# Substitutions in a minibinder against a DUF5673 domain-containing protein

The surface covered by the binder on its target, a DUF5673 domain-containing protein from Eubacteriales, ran from a largely hydrophobic N-terminal helix across several strands to a helix near the C-terminus. The binder was an 85-residue design with two helices. All structures and binding effects described here were computed, and none was measured.

Target sequence: MNPRIKRIFNGIIAILTVGMILKVSYELKWIDIFLGILKIETKDKSVQKISFKTLSFVSKADHEIDFLIEMKSMGWHFLKHYGRGMIFEKEGYEILISKRTYFNKYAFYEVTTKEIFDVI

Starting binder sequence: LLLFFYFYALAEIMVLREKIEQKRLVIRFYRDKVRELERRGSPGSRRRVRRIRRIIRRYERELRKHERELEFYIRRARILAIILQ

Structure prediction before any mutation:
């Protein structure tokens, strides 16, 4: 087998693998979650906001109370758990925040309701 | 090459399951809001219910699309697993 052909074939497989990893990372927001985990571990934080455009946070899985405190500081009051999600209220507006747990150690919180509606 | 396609199918299954679960949660949330508004019967609630029902229909269409894609990749992964041992 020609060494150049073998090198090109290996390069194509590497590019496809990187592309797959990037696609999955983008769709599951793994980059933002990893950076948040890094900040928690290096800065000894309990909750870290990981997006400026959306309401997204990472915390240690057993530090949900600290996430609730952070949300309250922004004016969002916790109402109840809702499946794997959480319902918060601010000035009559309700939002649904989803929770995902990674490695049984870290929780990722993300707003899932982009449409604002009046409960009243 | 076949091994790559197998792992790609597994990756798509993982992504699609997360998308499906999230959409099911949002649809349930909006359905509960519709039931609450219909129970209250407050002024303007019919307009709000119609708006929310349009959102639910859009999410249901997207959910069905994701479910079809998931079935496709599950089937592909099973076939490739047989071929690869």
């Amino acid at each position: 087998m020609n060494p150049r052909i073998k090198r090109i074939f290996n390069g194509i497989i590497a590019i496809l693998t990187v592309g797959m990893i990037l696609k999955v990372s983008y769709e599951l927001k793994w980059i933002d979650i990893f950076l948040g985990i890094l900040k928690i571990e290096t800065k000894d934080k309990s909750v870290q906001k990981i997006s400026f455009k959306t309401l997204s946070f990472v915390s240690k899985a057993d530090h949900e109370i600290d996430f609730l405190i952070e949300m309250k500081s922004m004016g969002w009051h916790f109402l109840k758990h809702y499946g794997r999600g959480m319902i918060f209220e601010k000035e009559g507006y309700e939002i649904l925040i989803s929770k995902r747990t990674y490695f049984n150690k870290y929780a990722f919180y993300e707003v899932t309701t982009k449409e604002i509606f009046d409960v009243i | 090459l076949l091994l790559f396609f197998y792992f790609y199918a597994l990756a798509e299954i993982m992504v699609l399951r997360e998308k499906i679960e999230q959409k099911r949660l949002v649809i349930r949330f909006y359905r509960d809001k519709v039931r609450e508004l219909e129970r209250r019967g407050s002024p303007g609630s019919r307009r709000r219910v119609r708006r929310i029902r349009r959102i639910i229909r859009r999410y249901e269409r997207e959910l069905r699309k994701h479910e079809r894609e998931l079935e496709f990749y599950i089937r592909r992964a099973r076939i490739l697993a047989i071929i690869l041992q």

Each mutant was made from, and compared with, the baseline, meaning the best design up to that point.

## Mutant 1: Phe4Asn/Tyr30Asn/Arg40Ile

With Phe4Asn/Tyr30Asn/Arg40Ile, the binder's predicted engagement with the target was preserved. In the first helix, position 4 traded packing against target Leu16 and Met20 for a hydrogen bond to Thr17. Position 30 lost target Thr113, Glu115 and Phe117, and position 40 lost its bond to the target's Val119 backbone. Binder Leu1 picked up target Phe9, but the contacts did not explain why so many losses were tolerated. The starting design remained the baseline.

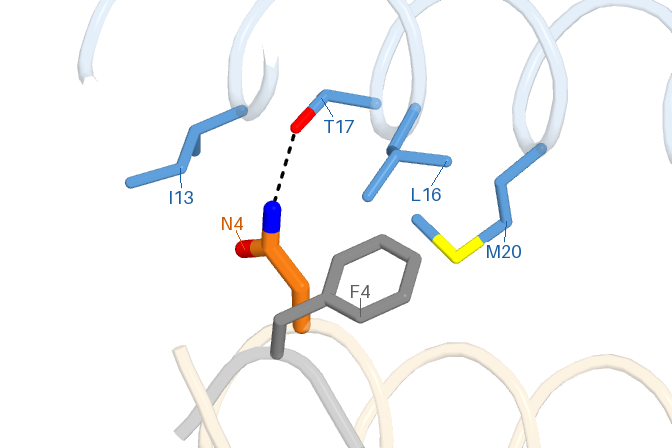
Phe4Asn, with the old side chain in gray, the new one in orange, and target Ile13, Leu16, Thr17 and Met20 in blue. These views use one predicted model apiece and draw its polar contacts as dashes; the description keeps to bonds found in a majority of the models.

## Mutant 2: Glu12Tyr

Glu12Tyr made little difference to modelled binding and was not kept. The neutral ring gave up a first-helix salt bridge to target Lys23 and found no lasting partner, suggesting that this charge pair contributed little.

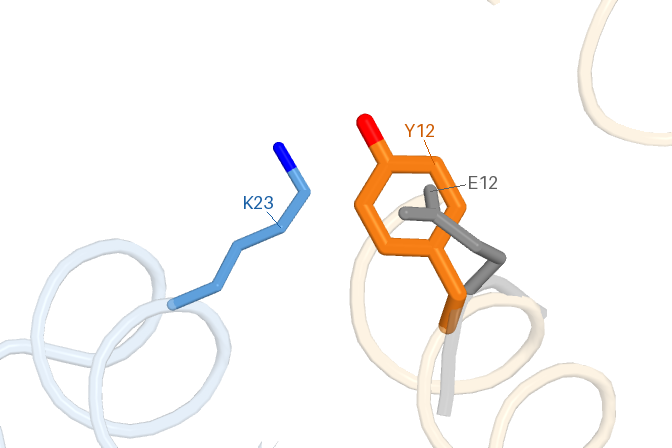
Glu12Tyr beside target Lys23.

## Mutant 3: Ile82Ala

Carrying Ile82Ala, the binder was expected to track the baseline closely. Neither side chain, near the end of the second helix, made a persistent contact with the target. Ile82 was retained.

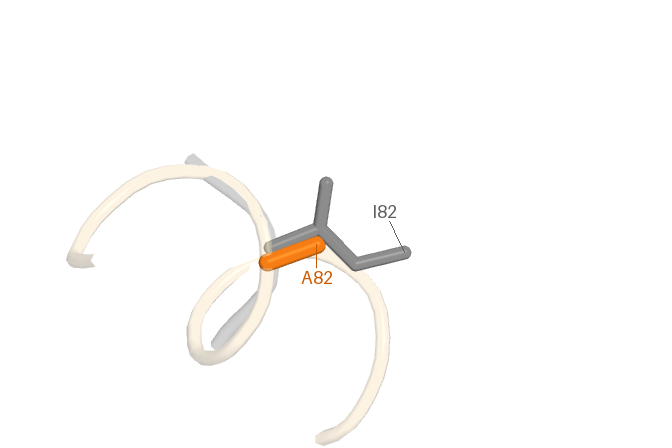
Ile82Ala, with no target residue near enough to draw.

## Mutant 4: Tyr8Asp

When the binder took on Tyr8Asp, its computed engagement stayed about level. Packing against target Met20 gave way to a salt bridge with Lys23, possibly an even exchange. The baseline was unchanged.

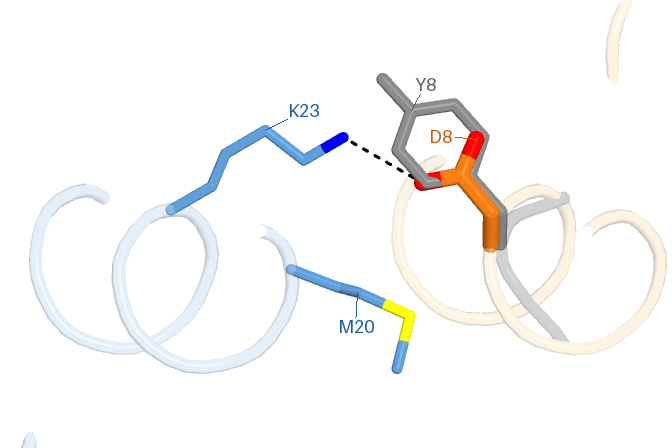
Tyr8Asp with target Met20 and Lys23.

## Mutant 5: Ile52Tyr

Ile52Tyr made predicted binding much stronger. The isoleucine, in the second helix, had no stable partner on the target. Tyrosine lay against target Tyr93 and Ile116 and hydrogen-bonded to the Glu94 backbone, while binder Tyr30 gained bonds to that backbone and to target Thr113. A long aromatic side chain with a polar tip probably suited this mix of greasy surface and available backbone. This mutant became the baseline.

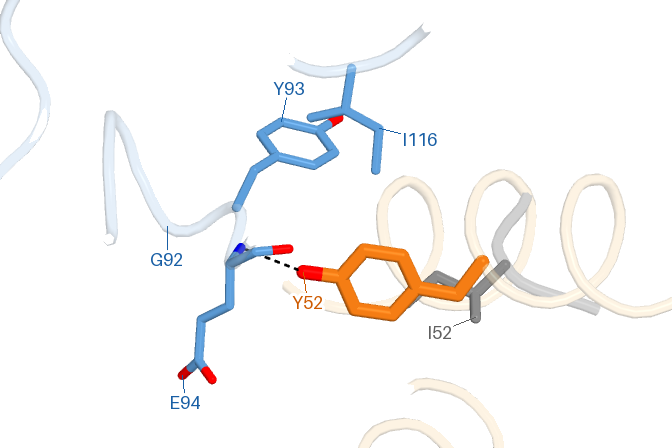
Ile52Tyr with target Gly92, Tyr93, Glu94 and Ile116, the old binder superimposed on the new pose.

## Mutant 6: Tyr8Leu/Phe29Tyr/Arg47Tyr

With Tyr8Leu/Phe29Tyr/Arg47Tyr included, the binder was predicted to fall far below the baseline. Leu8 still met target Met20, and position 47 lost only a glancing contact with target Tyr93. Tyr29 hydrogen-bonded to target Glu94 in place of packing against Glu94 and Ile95, and binder Tyr30 lost both recently gained bonds. The extra hydroxyl may have disturbed this region, though no substitution was tested alone. All three were dropped.

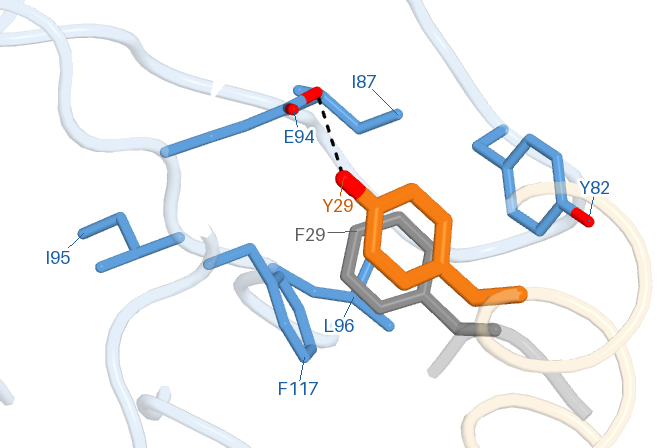
Phe29Tyr among target Tyr82, Ile87, Glu94, Ile95 and Leu96.

## Mutant 7: Val26Leu

Predicted engagement was impaired when the binder took on Val26Leu. The first-helix valine rested on target Thr112, and leucine reached Thr113 as well. Binder Tyr30, one turn away, lost its bonds to target Thr113 and the Glu94 backbone, perhaps crowded by the longer side chain. Val26 stayed.

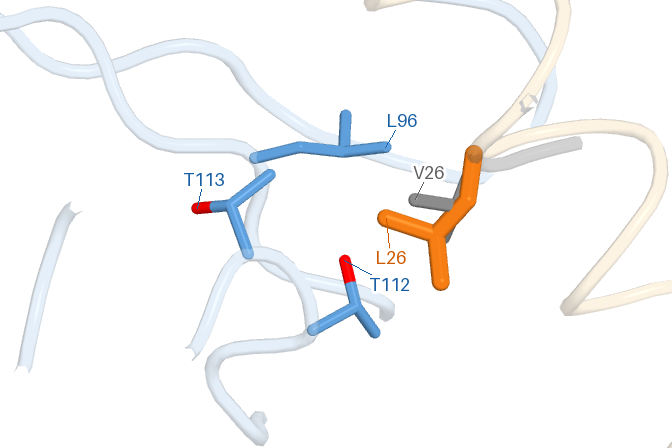
Val26Leu with target Leu96, Thr112 and Thr113.

## Mutant 8: Tyr52His

Tyr52His made computed binding much weaker and was discarded. Histidine held none of the tyrosine's contacts with target Tyr93, Glu94 and Ile116, and binder Arg48 came away from target Gly92 and Tyr93. The smaller, more polar ring was probably unable to span the site.

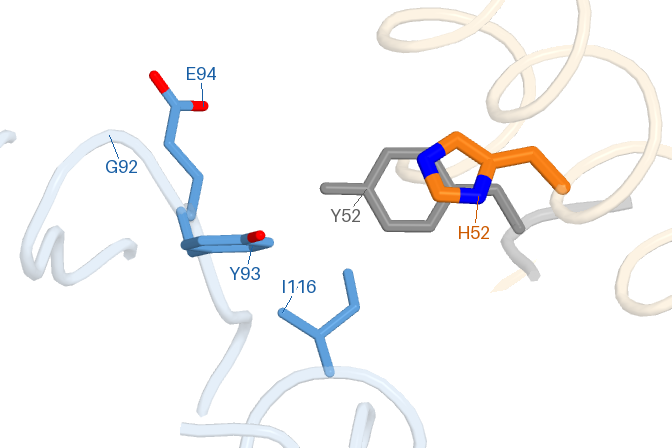
Tyr52His with target Gly92, Tyr93, Glu94 and Ile116.

## Mutant 9: Leu25Met

A binder containing Leu25Met was expected to perform much like the baseline. Both side chains leaned on target Leu96 from the first helix, consistent with their similar size and hydrophobicity. The substitution was not adopted.

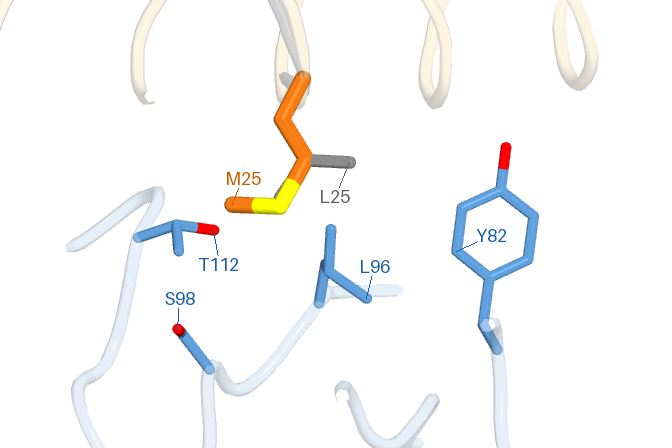
Leu25Met near target Tyr82, Leu96, Ser98 and Thr112.

## Mutant 10: Val15Ile/Tyr52Ile/Ile83Gln

With Val15Ile/Tyr52Ile/Ile83Gln, modelled engagement was severely impaired. Position 15 kept target Glu27 while exchanging Leu28 for Val24, and position 83 stayed off the interface. Position 52 lost all its target contacts, and binder Tyr30 lost two hydrogen bonds. Since Ile52Tyr alone had brought a large gain, its reversal was the likeliest cause. The baseline stood.

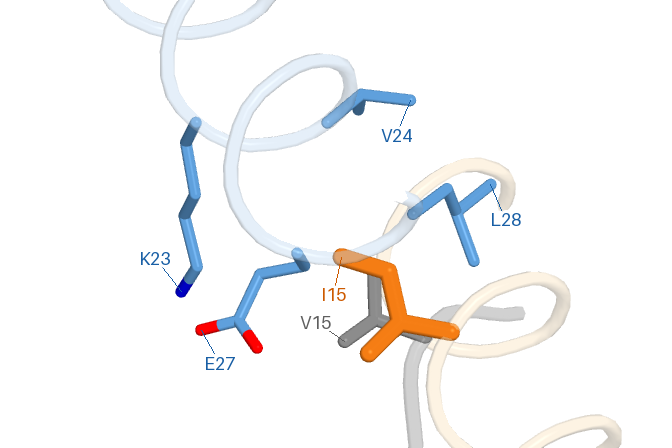
Val15Ile with target Lys23, Val24, Glu27 and Leu28.

## Mutant 11: Arg48Phe

Arg48Phe made predicted binding stronger. One turn from Tyr52, phenylalanine gave up the arginine's hydrogen bond to the target's Gly92 backbone but still covered Gly92 and Tyr93. Binder Arg51 gained a bond to the backbone of target Glu115. A flat, uncharged ring may have fitted the glycine and tyrosine surface better than a flexible, charged chain. Phe48 joined Tyr52 in the baseline.

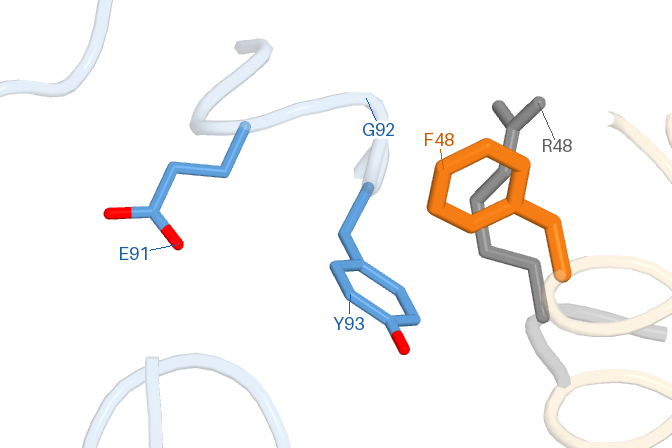
Arg48Phe beside target Glu91, Gly92 and Tyr93.

## Mutant 12: Ala11Tyr

With Ala11Tyr present, the binder was predicted to underperform the baseline by a wide margin. The alanine had only grazed target Val24. The mutant could not be placed reliably on the target, so no contacts explained the loss, although a bulky ring may have lacked room against the target helix. Ala11 was kept.

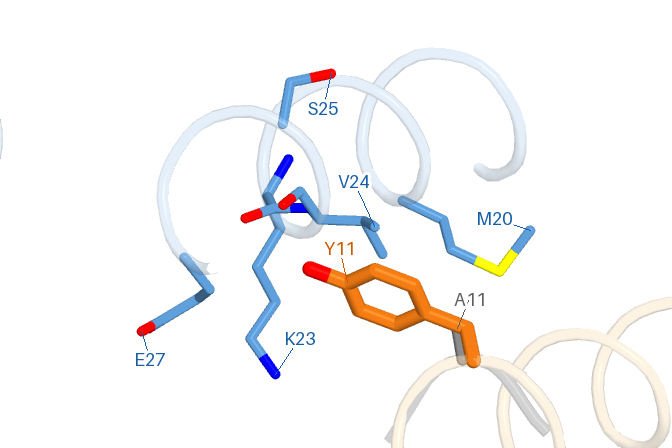
Ala11Tyr overlaid on the earlier design's pose, with target Met20, Lys23, Val24, Ser25 and Glu27.

## Mutant 13: Val26Gln

Once the binder took on Val26Gln, its computed engagement fell sharply. Glutamine stayed against target Thr112 and added a bond to its backbone, but binder Gln22 lost hydrogen bonds to target Lys29 and Glu110. As with leucine, a longer side chain here seemed to unsettle its neighbours. The mutant was set aside.

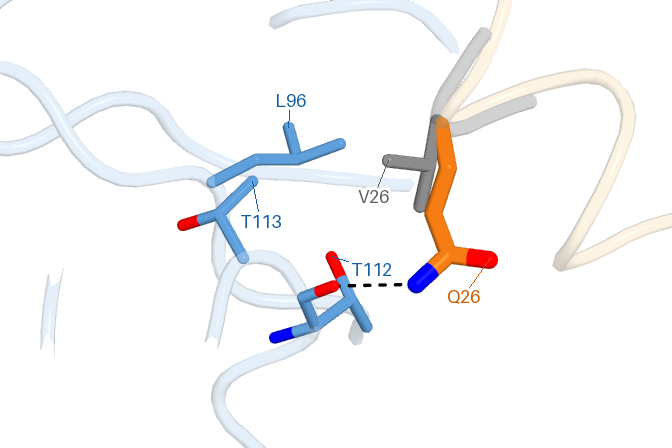
Val26Gln with target Leu96, Thr112 and Thr113.

## Mutant 14: Arg51Phe

Arg51Phe left predicted binding about the same and was not carried forward. The ring kept contact with target Tyr93, lost the bond to the Glu115 backbone and reached Ile116. Binder Tyr52 meanwhile lost that same Ile116 contact, so packing may simply have been redistributed.

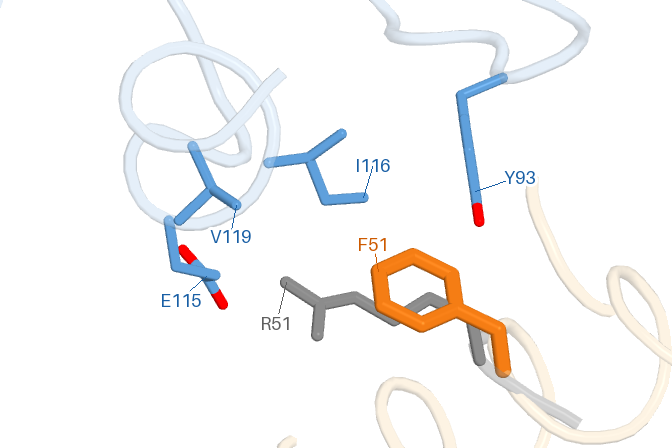
Arg51Phe with target Tyr93, Glu115, Ile116 and Val119.

## Mutant 15: Phe29Ile

A binder carrying Phe29Ile was expected to trail the baseline badly. Phe29 had nestled among Tyr82, Ile87, Glu94, Ile95 and Leu96 on the target's strands, and the mutant yielded no dependable model of the complex. The smaller, branched isoleucine presumably could not cover that broad patch. Phe29 remained.

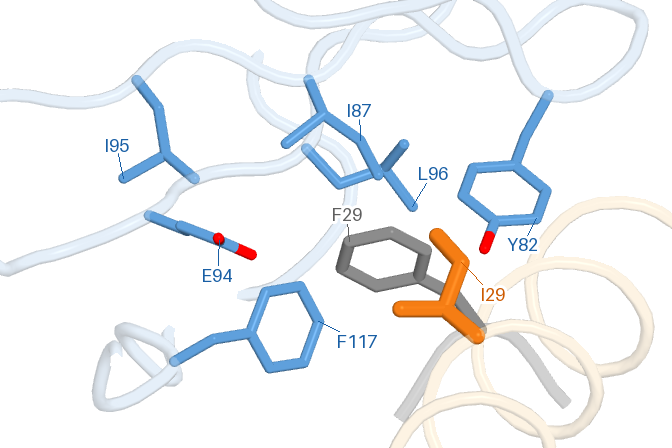
Phe29Ile with target Tyr82, Ile87, Glu94, Ile95 and Leu96.

## Mutant 16: Leu1Ser/Glu21Asp/Leu25Phe

With Leu1Ser/Glu21Asp/Leu25Phe, predicted engagement was enhanced. Position 1 only brushed target Phe9 and Ile13, before and after. Asp21 formed a salt bridge with target Arg84, whereas the baseline's glutamate had no steady partner. Phe25 kept the leucine's contact with target Leu96 and extended over Tyr82, Arg84 and Gly85. The charge pair and the wider packing could both have helped, but their effects were not separated. All three substitutions entered the baseline.

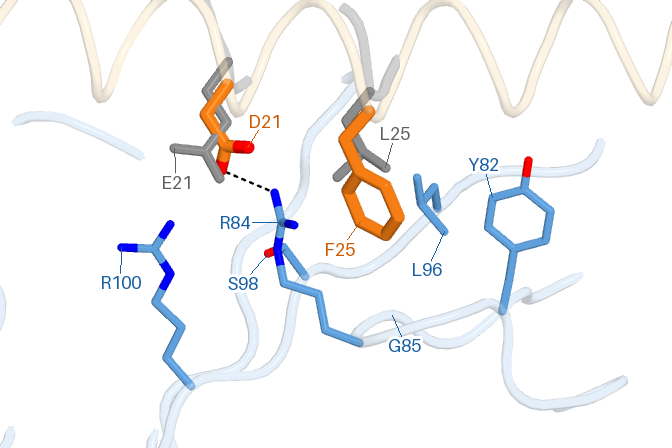
Leu25Phe and Glu21Asp with target Tyr82, Arg84, Gly85, Leu96 and Arg100.

## Mutant 17: Tyr52His

Tyr52His made modelled binding much weaker on this baseline too, and was rejected. Histidine reached neither target Ile116 nor the Glu94 backbone, and binder Tyr30 also lost its bond to that backbone. The intervening gains apparently could not compensate for losing the tyrosine.

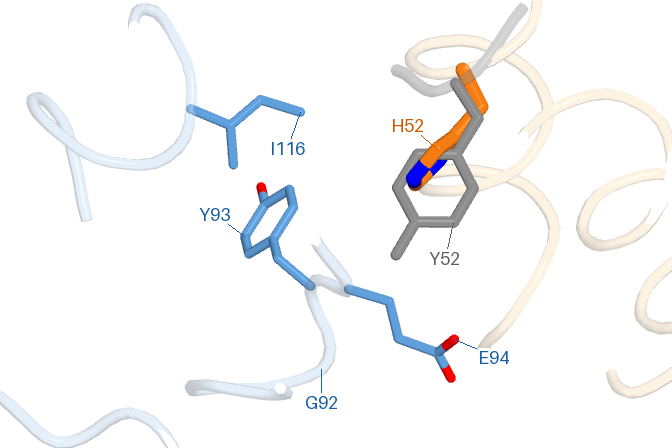
Tyr52His alongside target Gly92, Tyr93, Glu94 and Ile116.

## Mutant 18: Arg58Gly

With Arg58Gly included, the binder was predicted to stay close to the baseline. Glycine removed a second-helix salt bridge to target Glu115, which suggested that this pair was dispensable. The substitution was not kept.

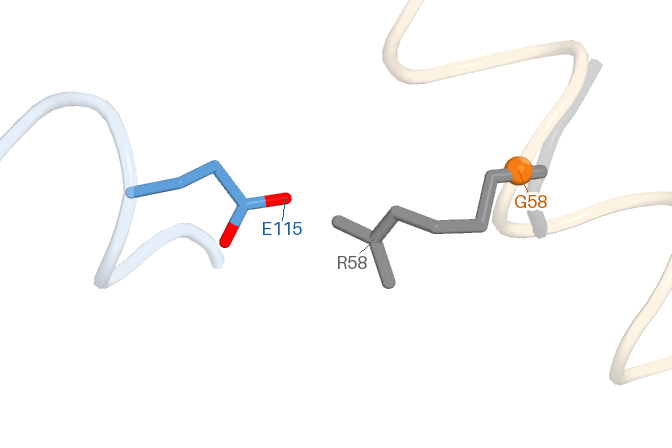
Arg58Gly beside target Glu115.

## The design with Leu1Ser/Glu21Asp/Leu25Phe/Arg48Phe/Ile52Tyr

Mutant 16 was the best design overall, with a confidently modelled interface and far better predicted binding than the starting binder.

Final binder sequence: SLLFFYFYALAEIMVLREKIDQKRFVIRFYRDKVRELERRGSPGSRRFVRRYRRIIRRYERELRKHERELEFYIRRARILAIILQ

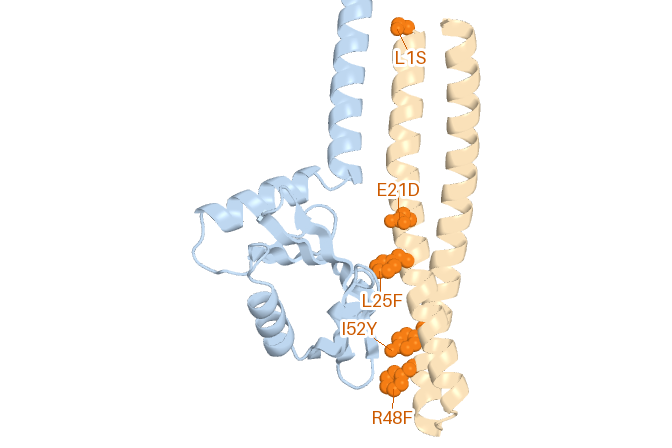
The whole final complex, with the target in pale blue, the binder in pale orange and the side chains that differ from the start as orange spheres.

## What the target wanted from a binder

The predictions favored aromatic side chains over the target's strands and the adjoining loops. The clearest case was binder Tyr52, which combined packing against target Ile116 with a hydrogen bond to the Glu94 backbone. Binder Phe29 covered the patch around target Tyr82, Ile87 and Leu96, and binder Phe48 suited target Gly92 and Tyr93. Phe25 and Asp21, both contacting target Arg84, were favored as part of a set. Binder Tyr30's bond to the target's Glu94 backbone disappeared in several poorer mutants, although the starting design had tolerated replacing that tyrosine.

The predictions disfavored histidine or isoleucine at binder position 52 and isoleucine at 29, and tyrosine at 29 remained suspect. They also favored keeping Ala11 and Val26 small, as every larger replacement tried there did worse. Binder positions 8, 12, 51, 58 and 82 each tolerated a single substitution, and the salt bridges to target Lys23 and Glu115 appeared individually expendable.